User: The target is a bacterial phosphotyrosine protein phosphatase I domain-containing protein, and the binder is a nanobody, with both chains numbered sequentially from their first residue.
Target sequence: MNVLFLCTGNSCRSIYAEALFNHLTETRHRAWSAGSQPASEVNPLTLIWLEKAGISTRGLASKSWDELEVTPDVVITVCDDAAGEACPLFLGKAVKAHWGVPDPSRAEGSETEIEAAFTGTFGALRRRIEAMLSLPLDRLSDDALRQNLEEIHQYASREETPHGDTP
Starting nanobody: QVQLQESGGGLVQPGGSLRLSCAASGSNIRNLFVGWYRQVPGKERELVATILSDGDTIFADSARGRFTISRGNAKNTVYLQMNNLKPEDTAVYYCWSYGFSPNRKETWGQGTQVTVSS

The two are predicted to dock like this:
Amino acid sequence: MNVLFLCTGNSCRSIYAEALFNHLTETRHRAWSAGSQPASEVNPLTLIWLEKAGISTRGLASKSWDELEVTPDVVITVCDDAAGEACPLFLGKAVKAHWGVPDPSRAEGSETEIEAAFTGTFGALRRRIEAMLSLPLDRLSDDALRQNLEEIHQYASREETPHGDTP
Amino acid sequence: QVQLQESGGGLVQPGGSLRLSCAASGSNIRNLFVGWYRQVPGKERELVATILSDGDTIFADSARGRFTISRGNAKNTVYLQMNNLKPEDTAVYYCWSYGFSPNRKETWGQGTQVTVSS
């Protein structure tokens, strides 16, 4: 199964998701990442947080989705649409899901506040990826996979919201 | 503008030690993410070590247990102590910093060559 993690810049969130997925998965599943408006390079703090987690940073690069040589089976967007970030639309054949998470590369403040932003977003991505990799990915139909991916995000989002049950 | 000036590289025999120094100017090192990278010709630059604001250190697996990183606040300097050096540690070593908001800029030193017995 070929999984594409997609965001605008491909410098932080989608890079982390690619690296984590490939770190945790069995050999027949593989992830890539790309951006609709790729940055000039991977954010240095993305690489630091991957090293902190013991995850290989080898071969990670910011790239356009137009440069991919693989046809994805699954496309997961990670842009934060709740914060008004525009999300790219992938028009190819693939199972599509949206796992919107905050962009830590735009965090401001002290070193501690920036560290908290990275820890928070990468923890959110890790929870979703671990849940996805617990699924029988090679036995699910496209519709079942889509539903499971949506449910993973809905459940994780409720747990991450302090008071998500009431307005 | 942050500037980084490296020193302490050179030729050493296997099992030997070197101490690299990186003097920073233009900002206090406590206001920067700081660390060391290295590059072997034909390969990507790779992290060696970094030190976070709370004193936590992050090491690449190849450096863990042999290298230590520290800050010398009085001299605005970051140190990399490299012990039990191996031929595979031969590389150009770069001091690195990354500024906090609003100046989220990456800054590199000039690089210093470390050669462990050819």
């Amino acid at each position: 199964m070929n999984v594409l993690f997609l965001c605008t810049g491909n410098s932080c969130r989608s890079i982390y998701a690619e690296a984590l997925f490939n770190h945790l998965t069995e050999t027949r599943h593989r992830a890539w990442s790309a951006g609709s408006q790729p940055a000039s390079e991977v954010n240095p703090l993305t690489l630091i947080w991957l090293e902190k987690a013991g995850i290989s940073t080898r071969g990670l690069a910011s790239k356009s989705w137009d440069e991919l040589e693989v046809t994805p089976d699954v496309v997961i967007t990670v842009c934060d649409d709740a914060a008004g970030e525009a999300c790219p639309l992938f028009l190819g054949k693939a199972v599509k899901a949206h796992w919107g998470v905050p962009d830590p590369s735009r965090a401001e403040g002290s070193e501690t506040e920036i560290e908290a932003a990275f820890t928070g977003t990468f923890g959110a991505l890790r929870r979703r990826i671990e849940a996805m990799l617990s699924l029988p990915l090679d036995r699910l139909s496209d519709d079942a996979l889509r539903q499971n991916l949506e449910e993973i995000h809905q459940y994780a989002s409720r747990e991450e919201t302090p008071h998500g049950d009431t307005p | 503008q942050v500037q980084l000036q490296e020193s302490g590289g050179g030729l050493v025999q296997p099992g030997g030690s070197l101490r690299l120094s990186c003097a920073a100017s233009g900002s206090n090192i406590r206001n920067l993410f700081v660390g060391w990278y290295r590059q072997v010709p034909g390969k990507e630059r790779e992290l060696v070590a970094t030190i976070l604001s709370d004193g936590d250190t992050i090491f690449a697996d190849s450096a863990r247990g042999r290298f230590t990183i520290s800050r010398g606040n009085a001299k605005n300097t970051v140190y990399l102590q490299m012990n039990n050096l191996k031929p595979e540690d031969t590389a150009v070593y770069y001091c690195w910093s990354y500024g906090f908001s609003p100046n989220r800029k990456e800054t590199w030193g000039q690089g210093t060559q470390v050669t462990v017995s050819s």
The structures and binding effects discussed here are all computed by a model, not measured. First variant: Phe33 in CDR1 becomes glycine. Is F33G predicted to leave binding intact?

Reply: No, it is predicted to impair binding. In the starting design, Phe33 packs against the target's Leu45, Glu111, Ile114 and Glu115. Glycine has no side chain to replace that aromatic surface, which probably explains the loss. The model finds no reliable placement for the variant, so its new contacts are unknown. The starting sequence remains the working design.

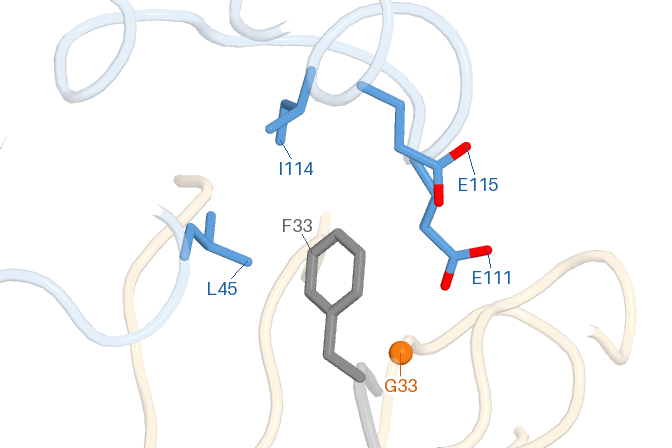
Close-up of F33G, with the old side chain in gray, the new one in orange, and the target's Leu45, Glu111, Ile114 and Glu115 in blue. The close-ups each come from a single predicted structure, whose polar contacts are dashed; a bond that most other predictions lack is treated as absent in the text.

User: Next is Ile58 in CDR2. Is I58M predicted to make this binder stickier to the target?

Reply: No, less sticky, by prediction. Ile58 packs on the target's Glu51 and Lys52. Methionine is also hydrophobic but longer and more flexible, so it may fill the same space less well. The modelled pose is too uncertain to show what replaces the old contacts. Ile58 stays.

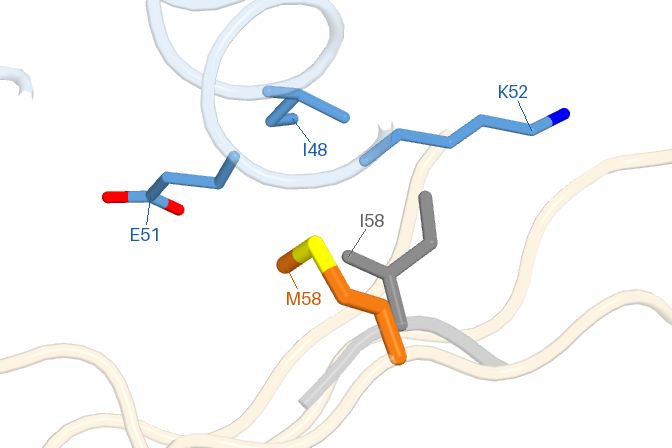
Close-up of I58M beside the target's Ile48, Glu51 and Lys52.

User: What about a charge at the same position? Choose one label for the predicted effect of I58K: beneficial, detrimental, or neutral.

Reply: Detrimental, as predicted. Lysine could in principle pair with the target's Glu51, but it would also bring a positive charge near Lys52 and give up isoleucine's greasy surface. That is a plausible reason, not a demonstrated one, because this variant has no dependable pose either. The working design is unchanged.

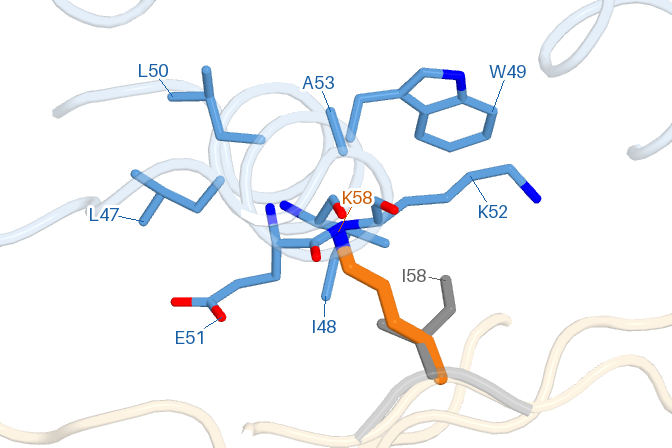
Close-up of I58K, laid onto the earlier design's pose, near the target's Leu47, Ile48, Trp49, Leu50, Glu51, Lys52 and Ala53.

User: Now three mutations together: L52N + I58T in CDR2 and S101L in CDR3. Does the set leave predicted binding intact?

Reply: No, the model expects it to impair binding. Before the change, Leu52 only grazes the target's Lys52, Glu111 and Glu115, Ile58 packs on Glu51 and Lys52, and Ser101 hydrogen-bonds to Glu108. Leucine at 101 cannot make a side-chain hydrogen bond, which may contribute, but the three effects can't be separated. None is carried forward.

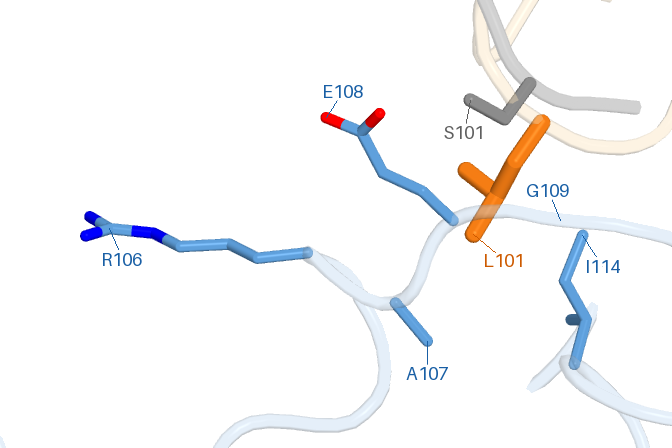
Close-up of S101L, laid onto the earlier design's pose, near the target's Arg106, Ala107, Glu108, Gly109 and Ile114.

User: Asp56 is also in CDR2. Is D56Y predicted to make the binder stickier?

Reply: No, less sticky, according to the prediction. Asp56 has only a slight contact with the target's Lys52 in this design, but its negative charge suits that lysine. Tyrosine removes the charge and adds bulk, a likely reason for the drop. Asp56 is kept.

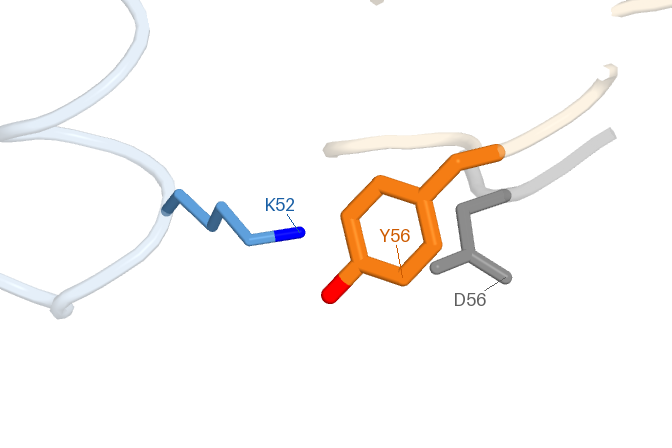
Close-up of D56Y, laid onto the earlier design's pose, with the target's Lys52.

User: Another triple variant: L32Y in CDR1, I58F in CDR2 and Y98S in CDR3. Which label fits the prediction: beneficial, detrimental, or neutral?

Reply: Detrimental, in the model's ranking. Leu32 has little contact with the target's Glu111, whereas Ile58 packs on Glu51 and Lys52, and Tyr98 covers Pro44 and Leu45. Serine at 98 would offer far less surface to those two residues, a possible cause, though the blame can't be assigned within the set. All three mutations are dropped.

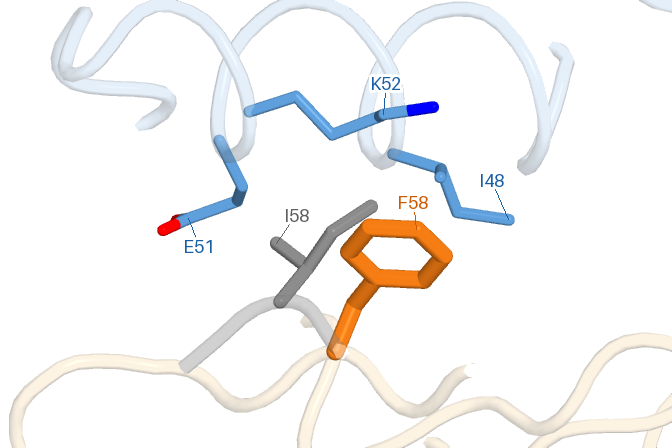
Close-up of I58F near the target's Ile48, Glu51 and Lys52.

User: Consider L52R in CDR2 with Y98F + F100Y in CDR3. Does that combination leave predicted binding intact?

Reply: No, binding is predicted to suffer. Tyr98 packs on the target's Pro44 and Leu45, and Phe100 on Ser110, Glu111 and Ile114. Both swaps keep an aromatic ring, so lost aromaticity can't be the explanation. The old contacts don't identify the culprit, and the new pose is unresolved. The working design stands.

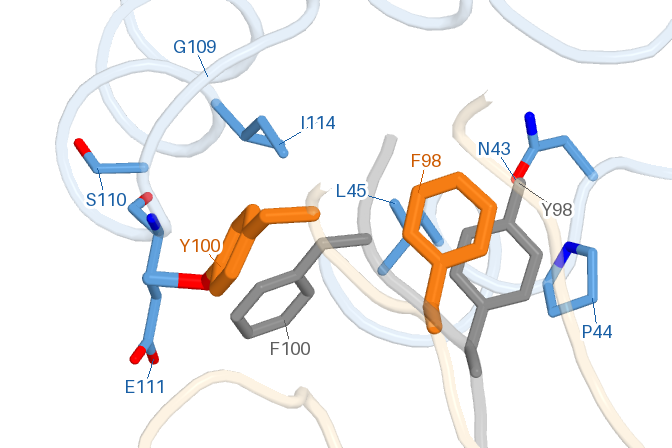
Close-up of Y98F and F100Y near the target's Asn43, Pro44, Leu45, Gly109, Ser110, Glu111 and Ile114.

User: F100Y also appears with L52A and S101R. Is this set predicted to be stickier?

Reply: No, less sticky, on the model's estimate. Ser101 hydrogen-bonds to the target's Glu108, and arginine's positive charge might seem attractive there, yet the set still loses. Its contacts can't be read with confidence, so they don't reveal why. F100Y has now been in two losing sets, but neither isolates it. Nothing is adopted.

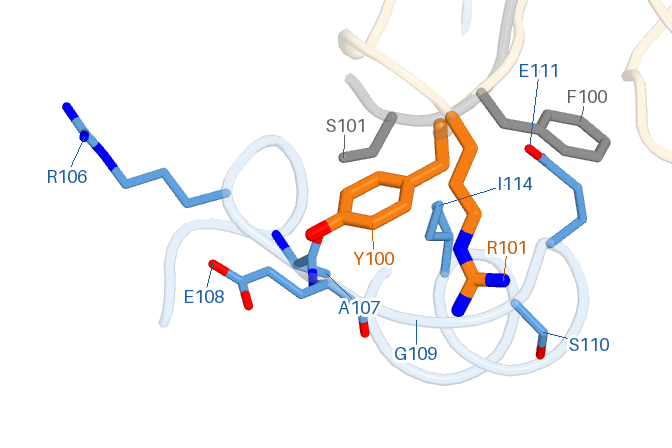
Close-up of F100Y and S101R near the target's Arg106, Ala107, Glu108, Gly109, Ser110, Glu111 and Ile114.

User: Thr50, in CDR2, becomes tryptophan. Choose a label for the predicted effect of T50W: beneficial, detrimental, or neutral.

Reply: Detrimental, by prediction. Thr50 packs on the target's Ile48. Tryptophan offers more hydrophobic surface, but its much larger ring system may not fit where threonine does. No trustworthy pose is available to test that idea. Thr50 remains.

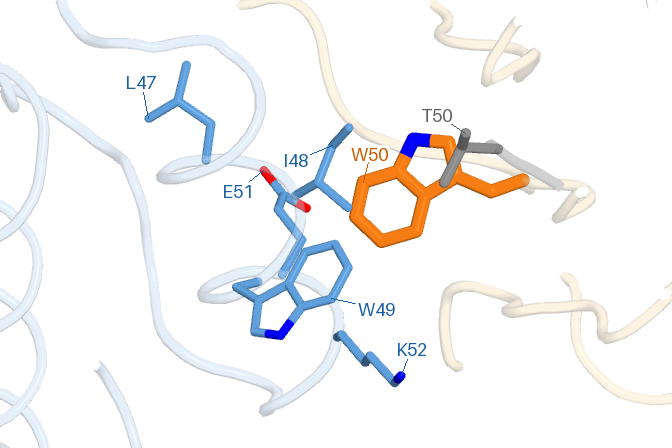
Close-up of T50W near the target's Leu47, Ile48, Trp49, Glu51 and Lys52.

User: Back to Phe33, this time with tyrosine. Does F33Y leave predicted binding intact?

Reply: Yes, and it is predicted to improve it by a large margin. Tyr33 keeps its packing on the target's Leu45, adds Ile48, and hydrogen-bonds to Glu115, while the packing on Glu111 and Ile114 goes. A ring that also carries a polar hydroxyl plausibly suits this mix of greasy and acidic residues. The whole pose shifts too: binder Glu46 forms a salt bridge with target Arg58, and Ser53 rearranges its hydrogen bonding, keeping Glu111 but losing Glu115. F33Y joins the working design.

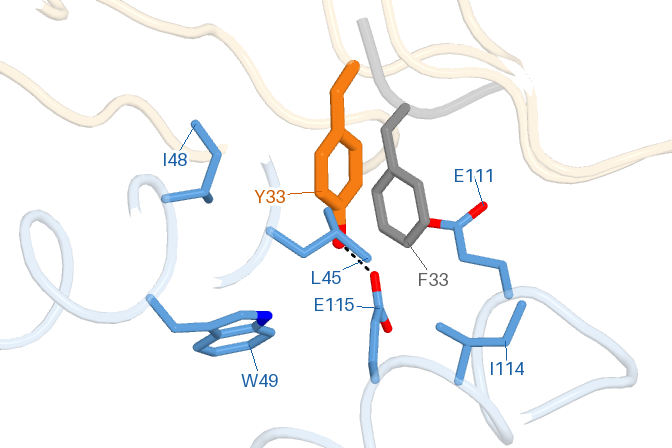
Close-up of F33Y near the target's Leu45, Ile48, Trp49, Glu111, Ile114 and Glu115.

User: On that background, take D56N + I58D in CDR2 and F100R in CDR3. Is the binder predicted to be stickier?

Reply: No, much less sticky, the model predicts. In the shifted pose, Asp56 makes a salt bridge with the target's Lys52, Ile58 packs on Glu51 and Lys52, and Phe100 packs on Leu45, Glu111 and Ile114. Asparagine is neutral and can't keep that salt bridge, one likely contributor among three inseparable changes. The set is rejected.

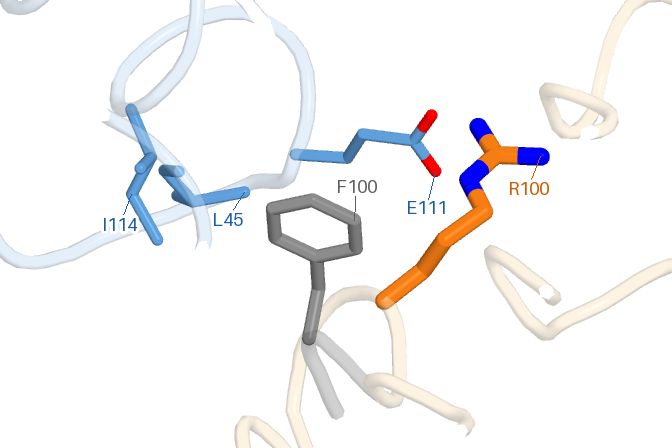
Close-up of F100R, laid onto the earlier design's pose, near the target's Leu45, Glu111 and Ile114.

User: Then one acidic change alone, I58E. Beneficial, detrimental, or neutral, by prediction?

Reply: Detrimental, and strongly so in the prediction. Ile58 still packs on the target's Glu51 and Lys52. Glutamate swaps a hydrophobic side chain for a negative charge close to Glu51, and that repulsion may outweigh any attraction to Lys52. Ile58 is retained.

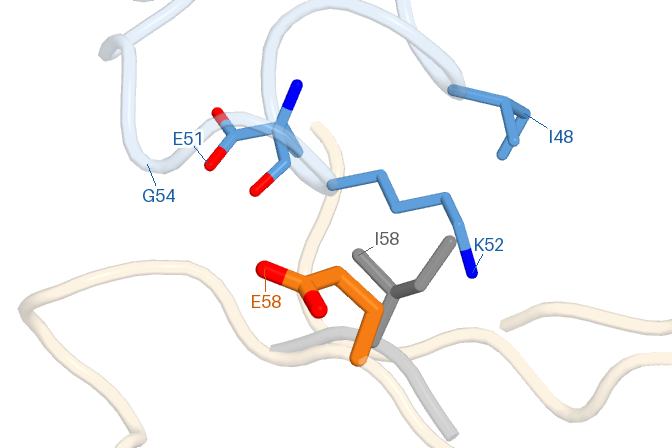
Close-up of I58E, laid onto the earlier design's pose, near the target's Ile48, Glu51, Lys52 and Gly54.

User: Next, V34I in CDR1, S53T in CDR2 and R104N in CDR3, together. Do they leave predicted binding intact?

Reply: Yes, and they are predicted to improve it greatly. Thr53 keeps the hydrogen bond to the target's Glu111 and also packs on it, perhaps helped by its extra methyl group. Asn104 gives up Arg104's contacts with Ser105, Ala107 and Ile114, and residue 34 has no steady target contact before or after. Elsewhere, Tyr33 moves its hydrogen bond from Glu115 to Glu111, and Tyr37 gains one to the backbone of Pro44, while the Glu46–Arg58 salt bridge disappears. The gain belongs to the set, and all three mutations are carried forward.

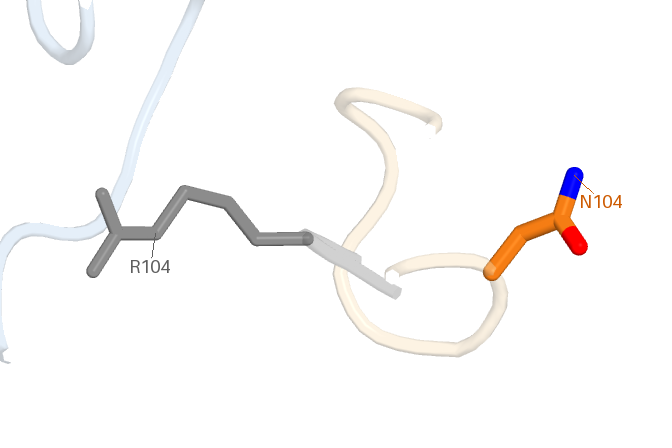
Close-up of R104N, with the old binder laid onto the new pose and no target residue near enough to be drawn.

User: Lys105 sits next door in CDR3. Is K105S predicted to make the binder stickier?

Reply: Yes, stickier, by prediction. Lys105 merely brushes the target's Glu108 and Ile114, and Ser105 has no steady contact at all. The visible gain is at the neighbor: Asn104 now packs on Glu108 and hydrogen-bonds to the backbone of Gly109. The smaller serine may leave room for that. K105S enters the working design.

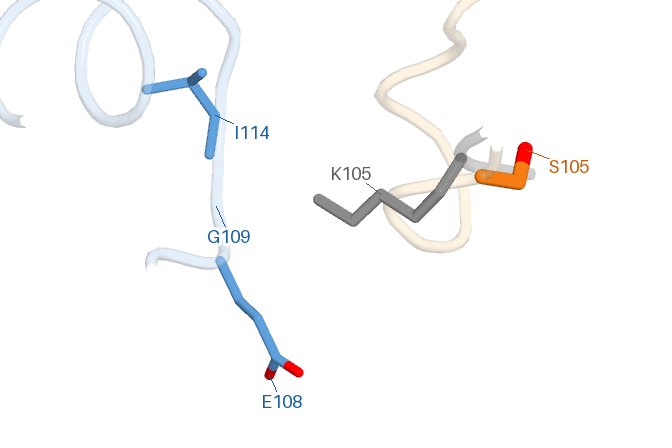
Close-up of K105S near the target's Glu108, Gly109 and Ile114.

User: And Phe59 in CDR2? Choose a label for the predicted effect of F59H: beneficial, detrimental, or neutral.

Reply: Neutral, as predicted. Both Phe59 and His59 only skim the target's Glu51, so a small effect is reasonable. Nearby, Ala60 gains packing on Glu51 while Ile58 loses its contact with Ile48. Without a clear gain, F59H is not adopted.

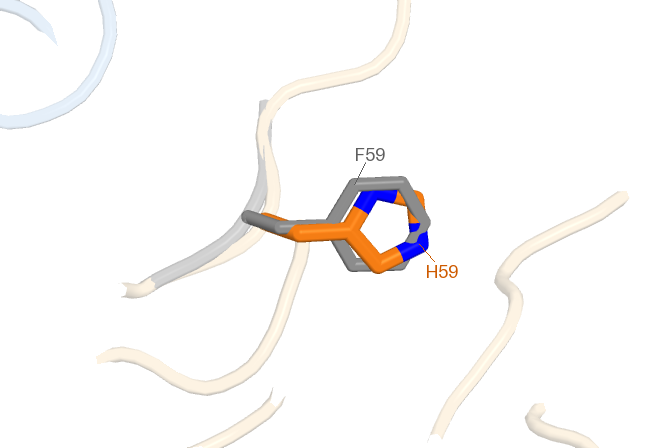
Close-up of F59H, where no target residue is near enough to be drawn.

User: Which design is best overall, and what does this target want from a binder?

Reply: The best is the working design after K105S, carrying F33Y, V34I, S53T, R104N and K105S. It is predicted to bind far better than the start, though whether it really binds is unknown.
Final nanobody: QVQLQESGGGLVQPGGSLRLSCAASGSNIRNLYIGWYRQVPGKERELVATILTDGDTIFADSARGRFTISRGNAKNTVYLQMNNLKPEDTAVYYCWSYGFSPNNSETWGQGTQVTVSS

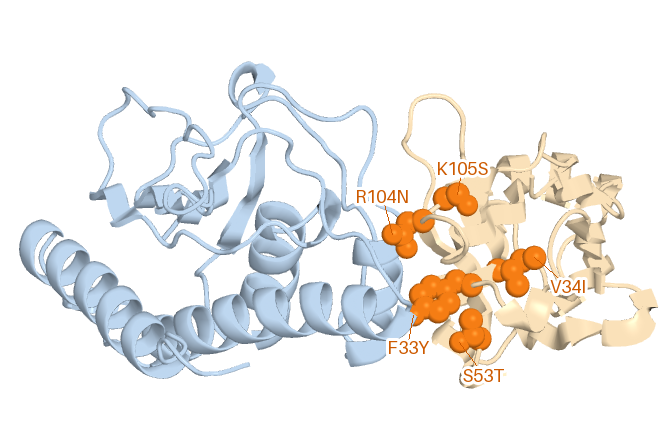
The whole final complex, with the target in pale blue, the binder in pale orange, and the side chains that differ from the start as orange spheres.

The predictions favor an aromatic side chain with a hydroxyl at 33, where tyrosine meets the target's Leu45 and Glu111; glycine there loses. They favor isoleucine at 58, against Ile48, Glu51 and Lys52: methionine, lysine and glutamate each fail alone, and threonine, phenylalanine and aspartate fail within sets. Threonine suits 50, facing Ile48, better than bulky tryptophan. Asp56 should keep its negative charge for Lys52.

Some lessons are less certain. Thr53 and Asn104 make useful-looking contacts with Glu111 and with Glu108 and Gly109, but they arrived together. Tyr98 and Phe100 pack on Leu45 and on Glu111 and Ile114, and every set that changed them lost, so keeping them is the cautious choice. Serine is favored over lysine at 105, and 59 tolerates histidine.

In the framework, Arg45 and Arg64 pair with the target's Glu41 and Glu51, and Asp61 with Arg58, so these charges are worth preserving, though none was tested. Overall, the predictions favor fitted hydrophobic and aromatic contacts along the helices, with polar or charged groups matched to specific partners. What to avoid is a charge at 58, excess bulk at 50, or the assumption that any positive side chain will suit this acidic surface.